Q: What is the target?

A: It is HypC, a hydrogenase maturation protein from Actinomycetes. The site spans strands, a short loop and a helix. Every structure and effect on binding here comes from a prediction, not a laboratory test.

Q: The target sequence is: MCLGELAQVTEVGPSTAVVSSGDRIRTVSLLTLADRLTPGDWVLTHSGFALARLTPEEAREAAALRATSPTIPERPR

The starting antibody Fv, numbered sequentially along each chain, is: VH: EVKLDETGGGLVQPGRPMKLSCVASGFAFELNQVNWVRQSPEKGLEWVAQIRAKYEGGETYYSDSVKGRFTISRDDSKSSVYLQMNNLRVEDMGIYYCTGGPGFGQYWGQGTSVTVSS VL: DVVMTQTPLSLPVSLGDQASISCRSSQSLENEDELSNLRWYLQKPGQSPKVLIYKASSLASGVPDRFSGSGSGTDFTLKISRVEAEDLGVYFCSQSSHLPHTFGGGTKLEIK

A model of the two together, with the target as the first chain:
């Protein structure tokens, strides 16, 4: 089961955003997200969509929970 | 203001160990990967090691030239990353930079000099 | 390993000239799902590298708009529309789409 991937917003467009996680930079759709994004915000992503906007504190809390998880999504390279 | 501050460099004899430290501030250190990069006149800029954020699994990666000799580690409570360098060789000498932030190479420290001399 | 080939090695200019620096990778830095993870840096004597361009074409914060980056896949270009004295130094490209991360050999931008 995937909790969604944590990523940081680097650019915001009208219907898409550019996000980064690790060494990957990708475009995600904002179609399912009601919140406005600003560069520097964090998002949970899944299947090319931004699912939730996180404040920096919420991102730290999400990251802390994932750091203690026995299962972490693997990324193909 | 983002700041990365490397310490621990100096003069060391071949075969001896040395540990570098890097203290970060001004960005979400625990959410970002950190890399060590070194610079020498002979080889230019050379990536040395990476440690991923703990939420990504905290995985470590090394260049072939340092595998088995160097260990990268992090302490998020101190916003710090370390590079333990064992069995140093003359070809390891150079300026060592800690680089972090969103993605590789976004923020750089001023570097710490490592001189390996017999 | 991905080899980053930078040309020219030295680029003498007069202030106010346009400058163009090339960086080529031995493998593609992008795919269907991921953008090119290519950065350009300026390093002045006694300083660490400072990022100018990320994602091949995006200006880093505080970087003047006389700098521009272009390219995708394997061929990348940094341009300076009008060189100023503060732009002199050594320019590097880097890729972080693949491990190991690798750098170009540098281009020294200097006065004729």

Where do they meet?

A: Heavy-chain Glu30, Leu31 and Tyr55 lie against the target's helix, and the light chain covers its strand residues Glu11, Val18, Arg24 and Ile25. Both chains hydrogen-bond to Asp23 in the target's loop.

Q: How is the thermodynamic favourability of binding affected by heavy-chain N32Q?

A: It is predicted to be essentially unaffected. Asn32 has no stable contact, while the longer glutamine hydrogen-bonds to target Gln8 and rests against Trp42. Light-chain Leu35 also picks up target Arg26. The extra contacts bring no clear benefit, so the starting design remains the current lead.

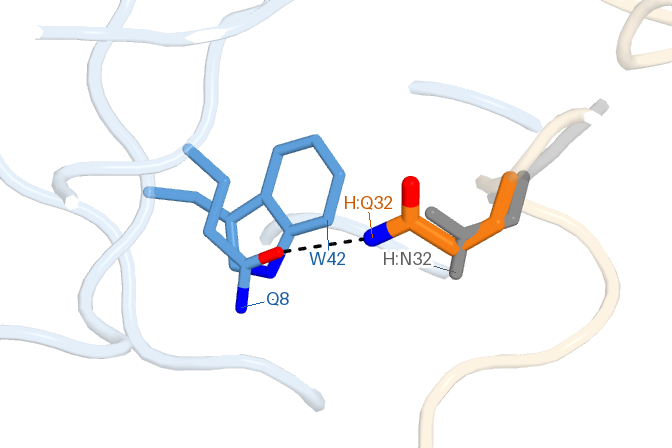
Heavy-chain N32Q beside target Gln8 and Trp42, with the old side chain gray, the new one orange and target residues blue. Here and below, any dashes link polar atoms that lie close in one sampled model; the text counts only contacts that most of the models share.

Q: Is the heavy-chain E56Y variant going to bind the target worse?

A: Yes, far worse, by prediction. Glu56 hydrogen-bonds to the backbone of target Gly22, and the tyrosine variant cannot be placed reliably. A bulky ring may fit poorly beside that loop.

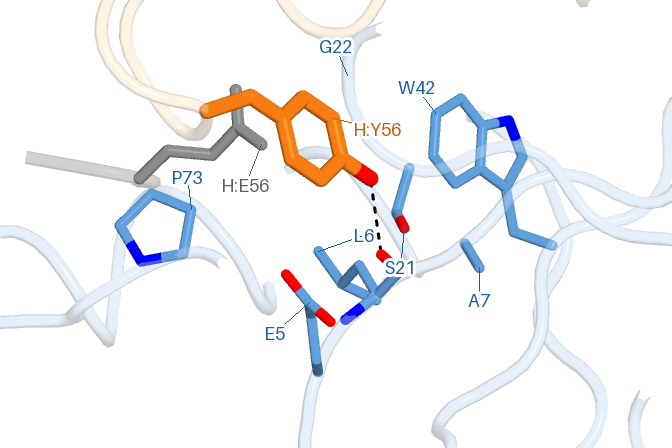
Heavy-chain E56Y, with target residues including Leu6, Ser21 and Gly22.

Q: Tell me if light-chain N37Y compromises binding.

A: Yes, predicted binding is severely compromised. Asn37 hydrogen-bonds to the backbone of target Asp23 and sits against Ile25. With tyrosine, no dependable arrangement emerges, perhaps because the space suits only a short polar group.

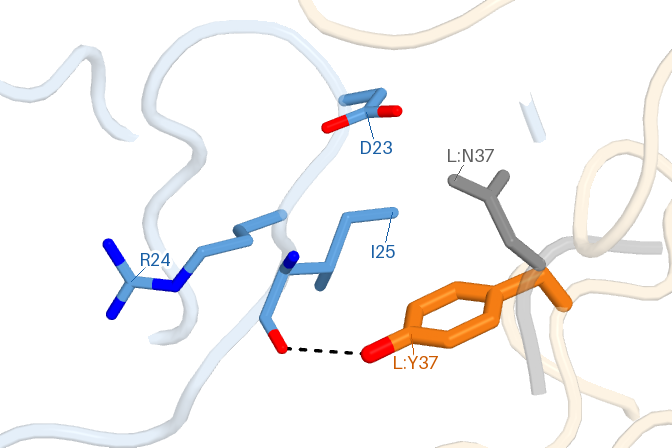
Light-chain N37Y beside target Asp23, Arg24 and Ile25.

Q: Is binding better after heavy-chain Q33R, or not?

A: Not better; it is modelled as about the same. Gln33 hydrogen-bonds to target Asp23 and the Gly22 backbone, whereas arginine presses against both and forms a salt bridge with Asp23. Heavy-chain Gly103 and light-chain Tyr54 gain hydrogen bonds, while heavy-chain Glu56 loses its own. These changes may offset one another, and the swap is not kept.

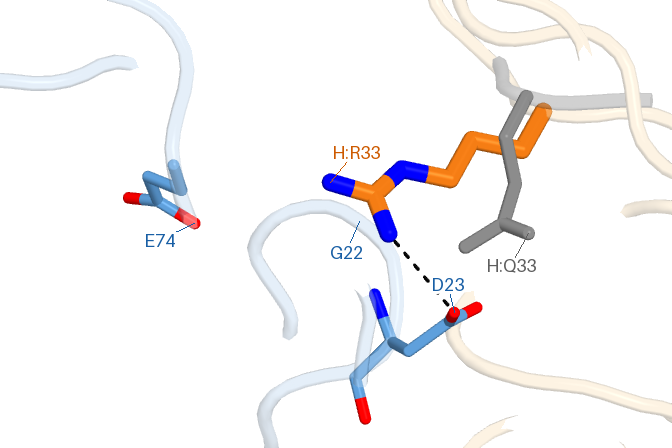
Heavy-chain Q33R with target Gly22, Asp23 and Glu74.

Q: How does heavy-chain Y55M affect the favourability of binding?

A: It is predicted to go down. Tyr55 nestles against target Leu6, Ala63 and Arg66. The methionine variant's placement is uncertain, but a flexible chain plausibly covers this patch less well than a flat ring.

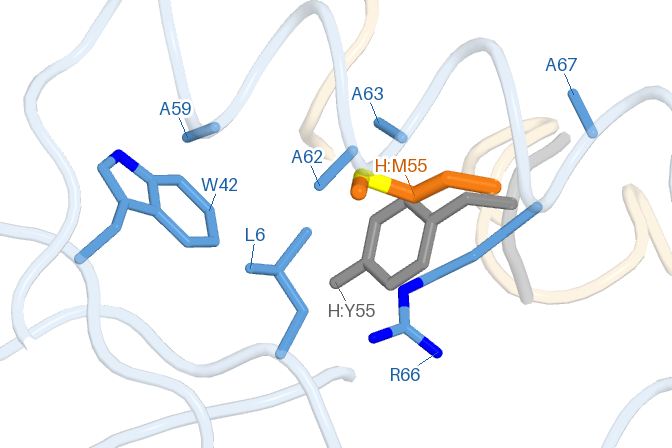
Heavy-chain Y55M laid onto the earlier design's pose, with target residues including Leu6, Ala63 and Arg66.

Q: Is the heavy-chain K54R variant going to bind worse?

A: No, it is expected to bind about equally. Lysine and arginine are both positive, and both only graze target Ala67. Lysine stays.

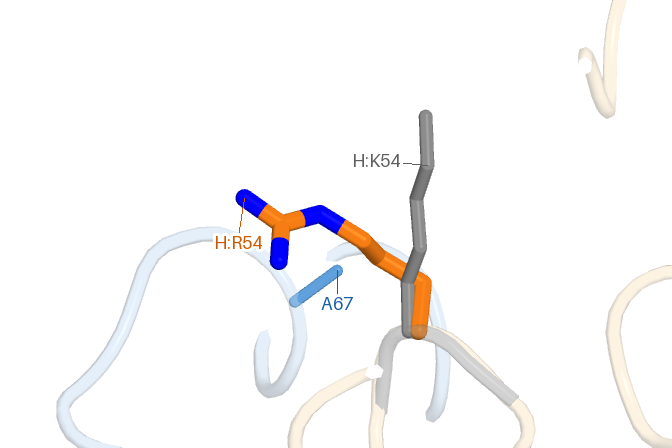
Heavy-chain K54R beside target Ala67.

Q: Tell me if light-chain S58R compromises binding.

A: Yes, computed binding suffers greatly. Ser58 hydrogen-bonds to target Glu11, while arginine leaves the complex without a trustworthy geometry. Although its charge complements glutamate, it may be too long for a gap that serine already spans.

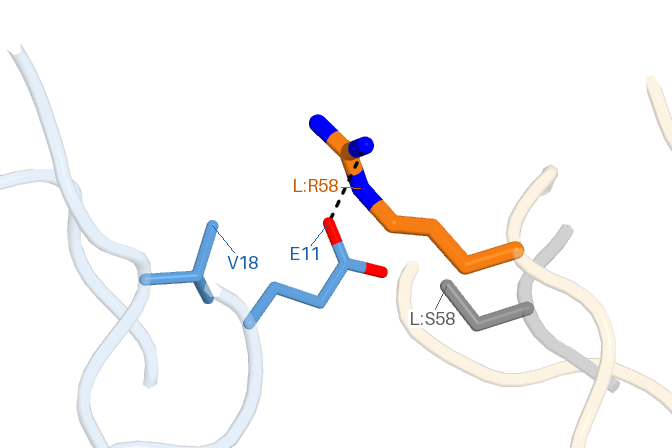
Light-chain S58R with target Glu11 and Val18.

Q: Is binding better after heavy-chain R52D, or not?

A: Not better; the prediction is roughly unchanged. Arg52 sits near the similarly charged target Arg75, and aspartate removes that pairing without making a lasting contact itself. A few contacts form elsewhere, but heavy-chain Gln33, Gln50 and Glu56 each lose a hydrogen bond to the target's loop, possibly cancelling any relief. Arginine stays.

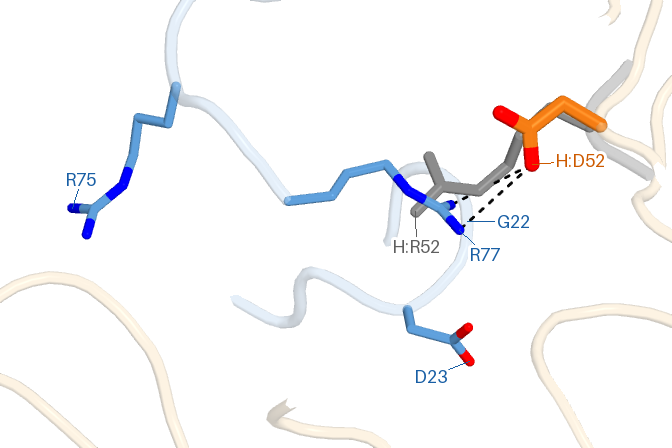
Heavy-chain R52D with target Gly22, Asp23, Arg75 and Arg77.

Q: What does light-chain D33M do to the favourability of binding?

A: It is modelled as largely unaffected. Either side chain merely brushes target Ile25 and Arg26, which suggests that charge matters little at this edge. The swap is left out.

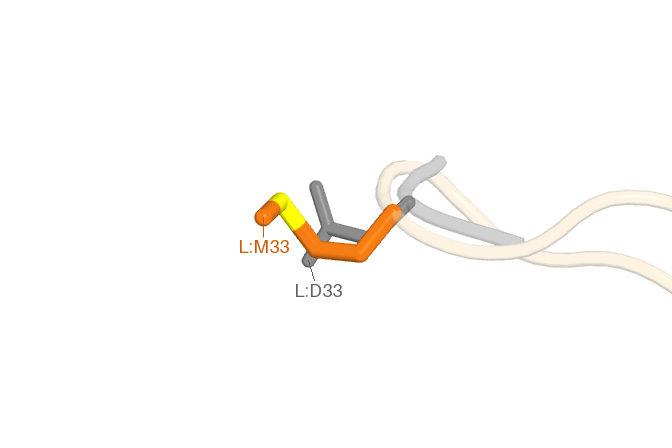
Light-chain D33M, with no target residue close enough to be drawn.

Q: Is the light-chain N37K variant going to bind the target worse?

A: Yes, it is predicted to bind far worse. Lysine lacks the compact amide of Asn37, which fits against target Ile25 and the Asp23 backbone, and the variant has no convincing placement. Since tyrosine fares similarly, the position seems intolerant of larger residues.

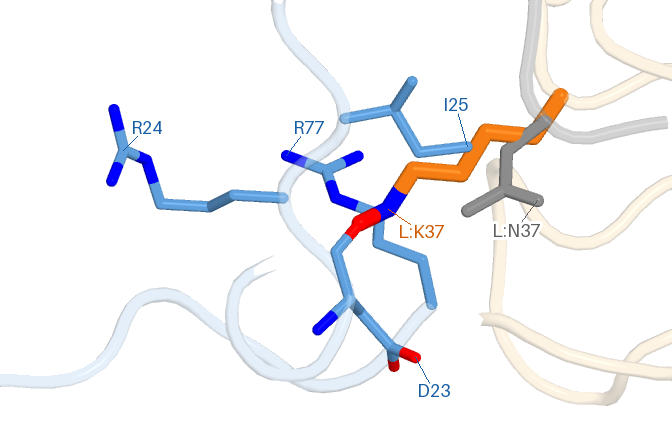
Light-chain N37K with target Asp23, Arg24, Ile25 and Arg77.

Q: Tell me if light-chain S96A compromises binding.

A: It doesn't; it strengthens predicted binding, and this variant becomes the current lead. Serine and alanine both have only marginal contact with target Asp23, so the contacts don't explain the gain. One possibility is that the swap removes a hydroxyl lacking a good partner.

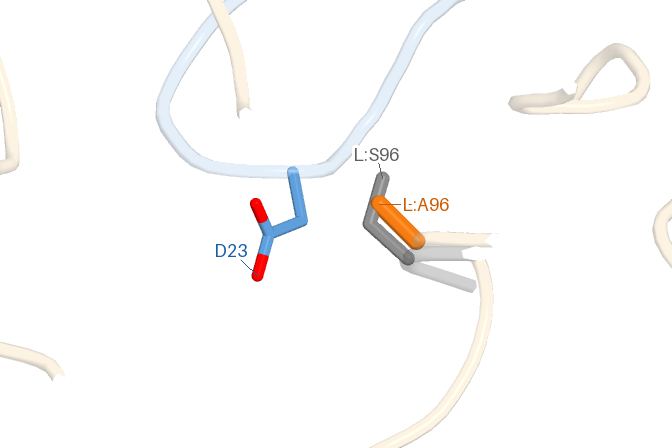
Light-chain S96A beside target Asp23.

Q: Is binding better after adding heavy-chain Y55F, or not?

A: Not better; it is computed to be about level with the current lead, which keeps tyrosine. Phenylalanine covers the same target Leu6, Ala63 and Arg66, and light-chain Lys55 adds packing against target Glu11. The ring appears to matter more than its hydroxyl.

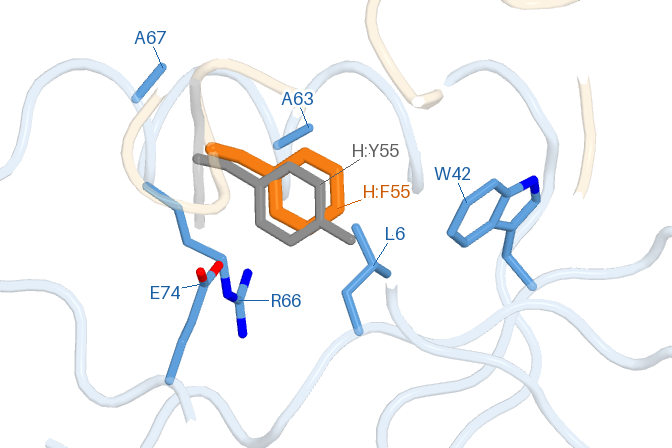
Heavy-chain Y55F, with target residues including Leu6, Ala63 and Arg66.

Q: How is the favourability of binding affected by heavy-chain Q106G?

A: It goes up in the prediction, so the swap joins light-chain S96A in the current lead. Neither glutamine nor glycine consistently touches the target. However, the backbone of nearby heavy-chain Gly103 gains hydrogen bonds to target Gln8 and Ser20, while heavy-chain Gln33 trades its hydrogen bond to target Gly22 for packing. Glycine may let the CDR-H3 loop settle against the target's strands.

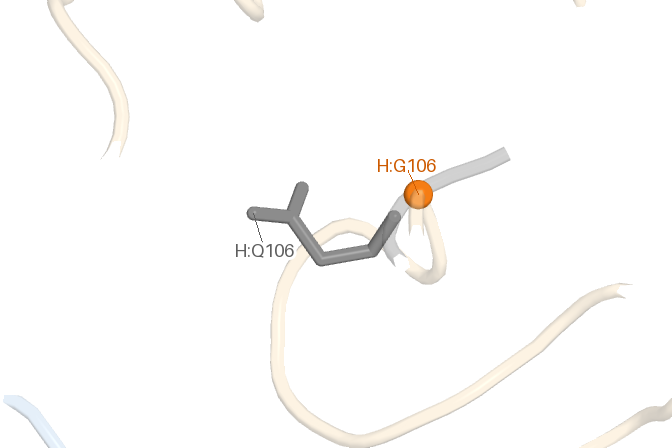
Heavy-chain Q106G, with no target residue near enough to be drawn.

Q: Is the heavy-chain Y55L variant going to bind worse?

A: Yes, it is expected to bind worse than the current lead. Leucine retains tyrosine's contacts with target Leu6 and Ala63 but misses Arg66. At the target's loop, heavy-chain Arg52 gains a salt bridge and heavy-chain Glu56 a hydrogen bond, while light-chain His101 loses packing. As with methionine, hydrophobicity alone seems insufficient.

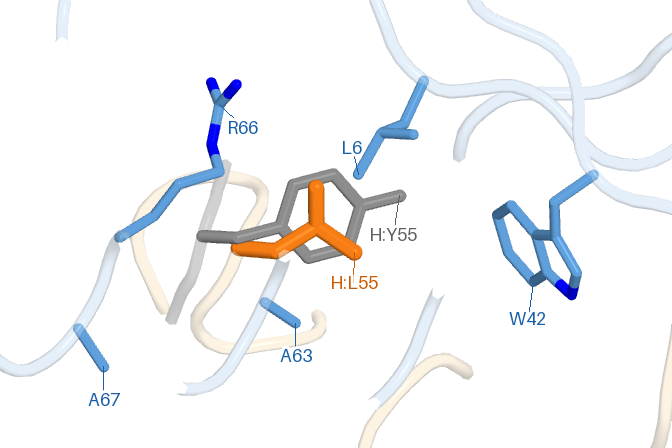
Heavy-chain Y55L, with target residues including Leu6, Ala63 and Arg66.

Q: Tell me if heavy-chain L31F compromises binding.

A: Yes, modelled binding is compromised. Leu31 lies against target Trp42, Ala59 and Arg60, and phenylalanine adds Ala63. Heavy-chain Glu56 gains a hydrogen bond to target Gly22, but heavy-chain Glu30 loses its packing against target Arg60. The larger ring may crowd its neighbour.

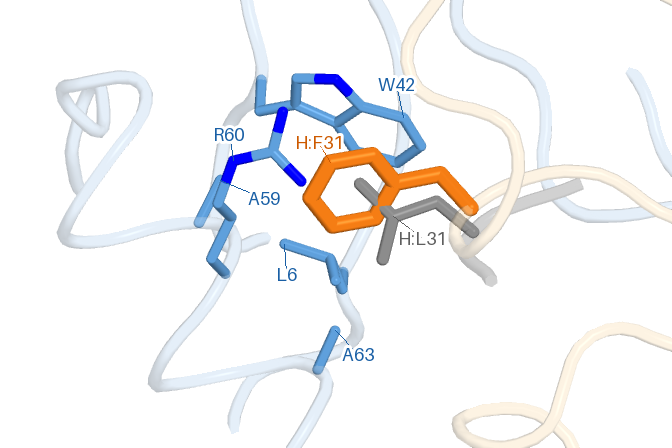
Heavy-chain L31F with target Leu6, Trp42, Ala59, Arg60 and Ala63.

Q: Which design comes out best overall?

A: The one carrying light-chain S96A + heavy-chain Q106G. It is predicted to bind far better than the start, with moderate confidence in its interface. Its sequence is: VH: EVKLDETGGGLVQPGRPMKLSCVASGFAFELNQVNWVRQSPEKGLEWVAQIRAKYEGGETYYSDSVKGRFTISRDDSKSSVYLQMNNLRVEDMGIYYCTGGPGFGGYWGQGTSVTVSS VL: DVVMTQTPLSLPVSLGDQASISCRSSQSLENEDELSNLRWYLQKPGQSPKVLIYKASSLASGVPDRFSGSGSGTDFTLKISRVEAEDLGVYFCSQASHLPHTFGGGTKLEIK

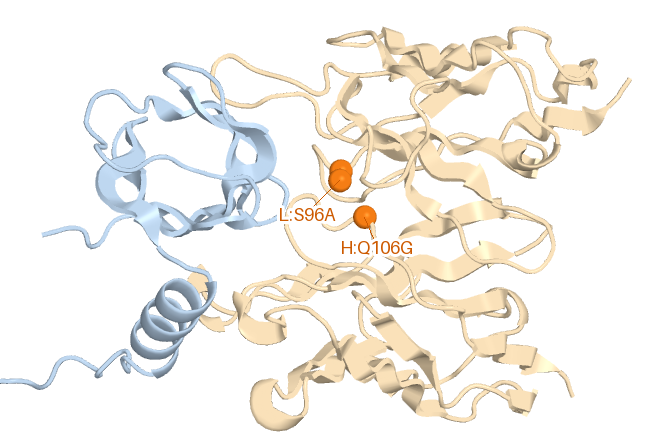
The final complex, with the target pale blue, the binder pale orange and the side chains that differ from the start as orange spheres.

Q: What does this target want from a binder?

A: Along the target's helix, the predictions favour an aromatic ring at heavy-chain 55 and leucine at heavy-chain 31, with heavy-chain Glu30 paired to target Arg60. Target Asp23 takes hydrogen bonds from heavy-chain Gln33 and Gln50 and light-chain Asn37 and His101. On the strands, target Glu11 meets light-chain Lys55 and Ser58, target Arg24 pairs with light-chain Glu34, and target Ile25 rests against light-chain Leu35.

The predictions also favour alanine at light-chain 96 and glycine at heavy-chain 106, despite little direct contact. They disfavour large residues at light-chain 37 and 58, tyrosine at heavy-chain 56, phenylalanine at heavy-chain 31, and methionine or leucine at heavy-chain 55.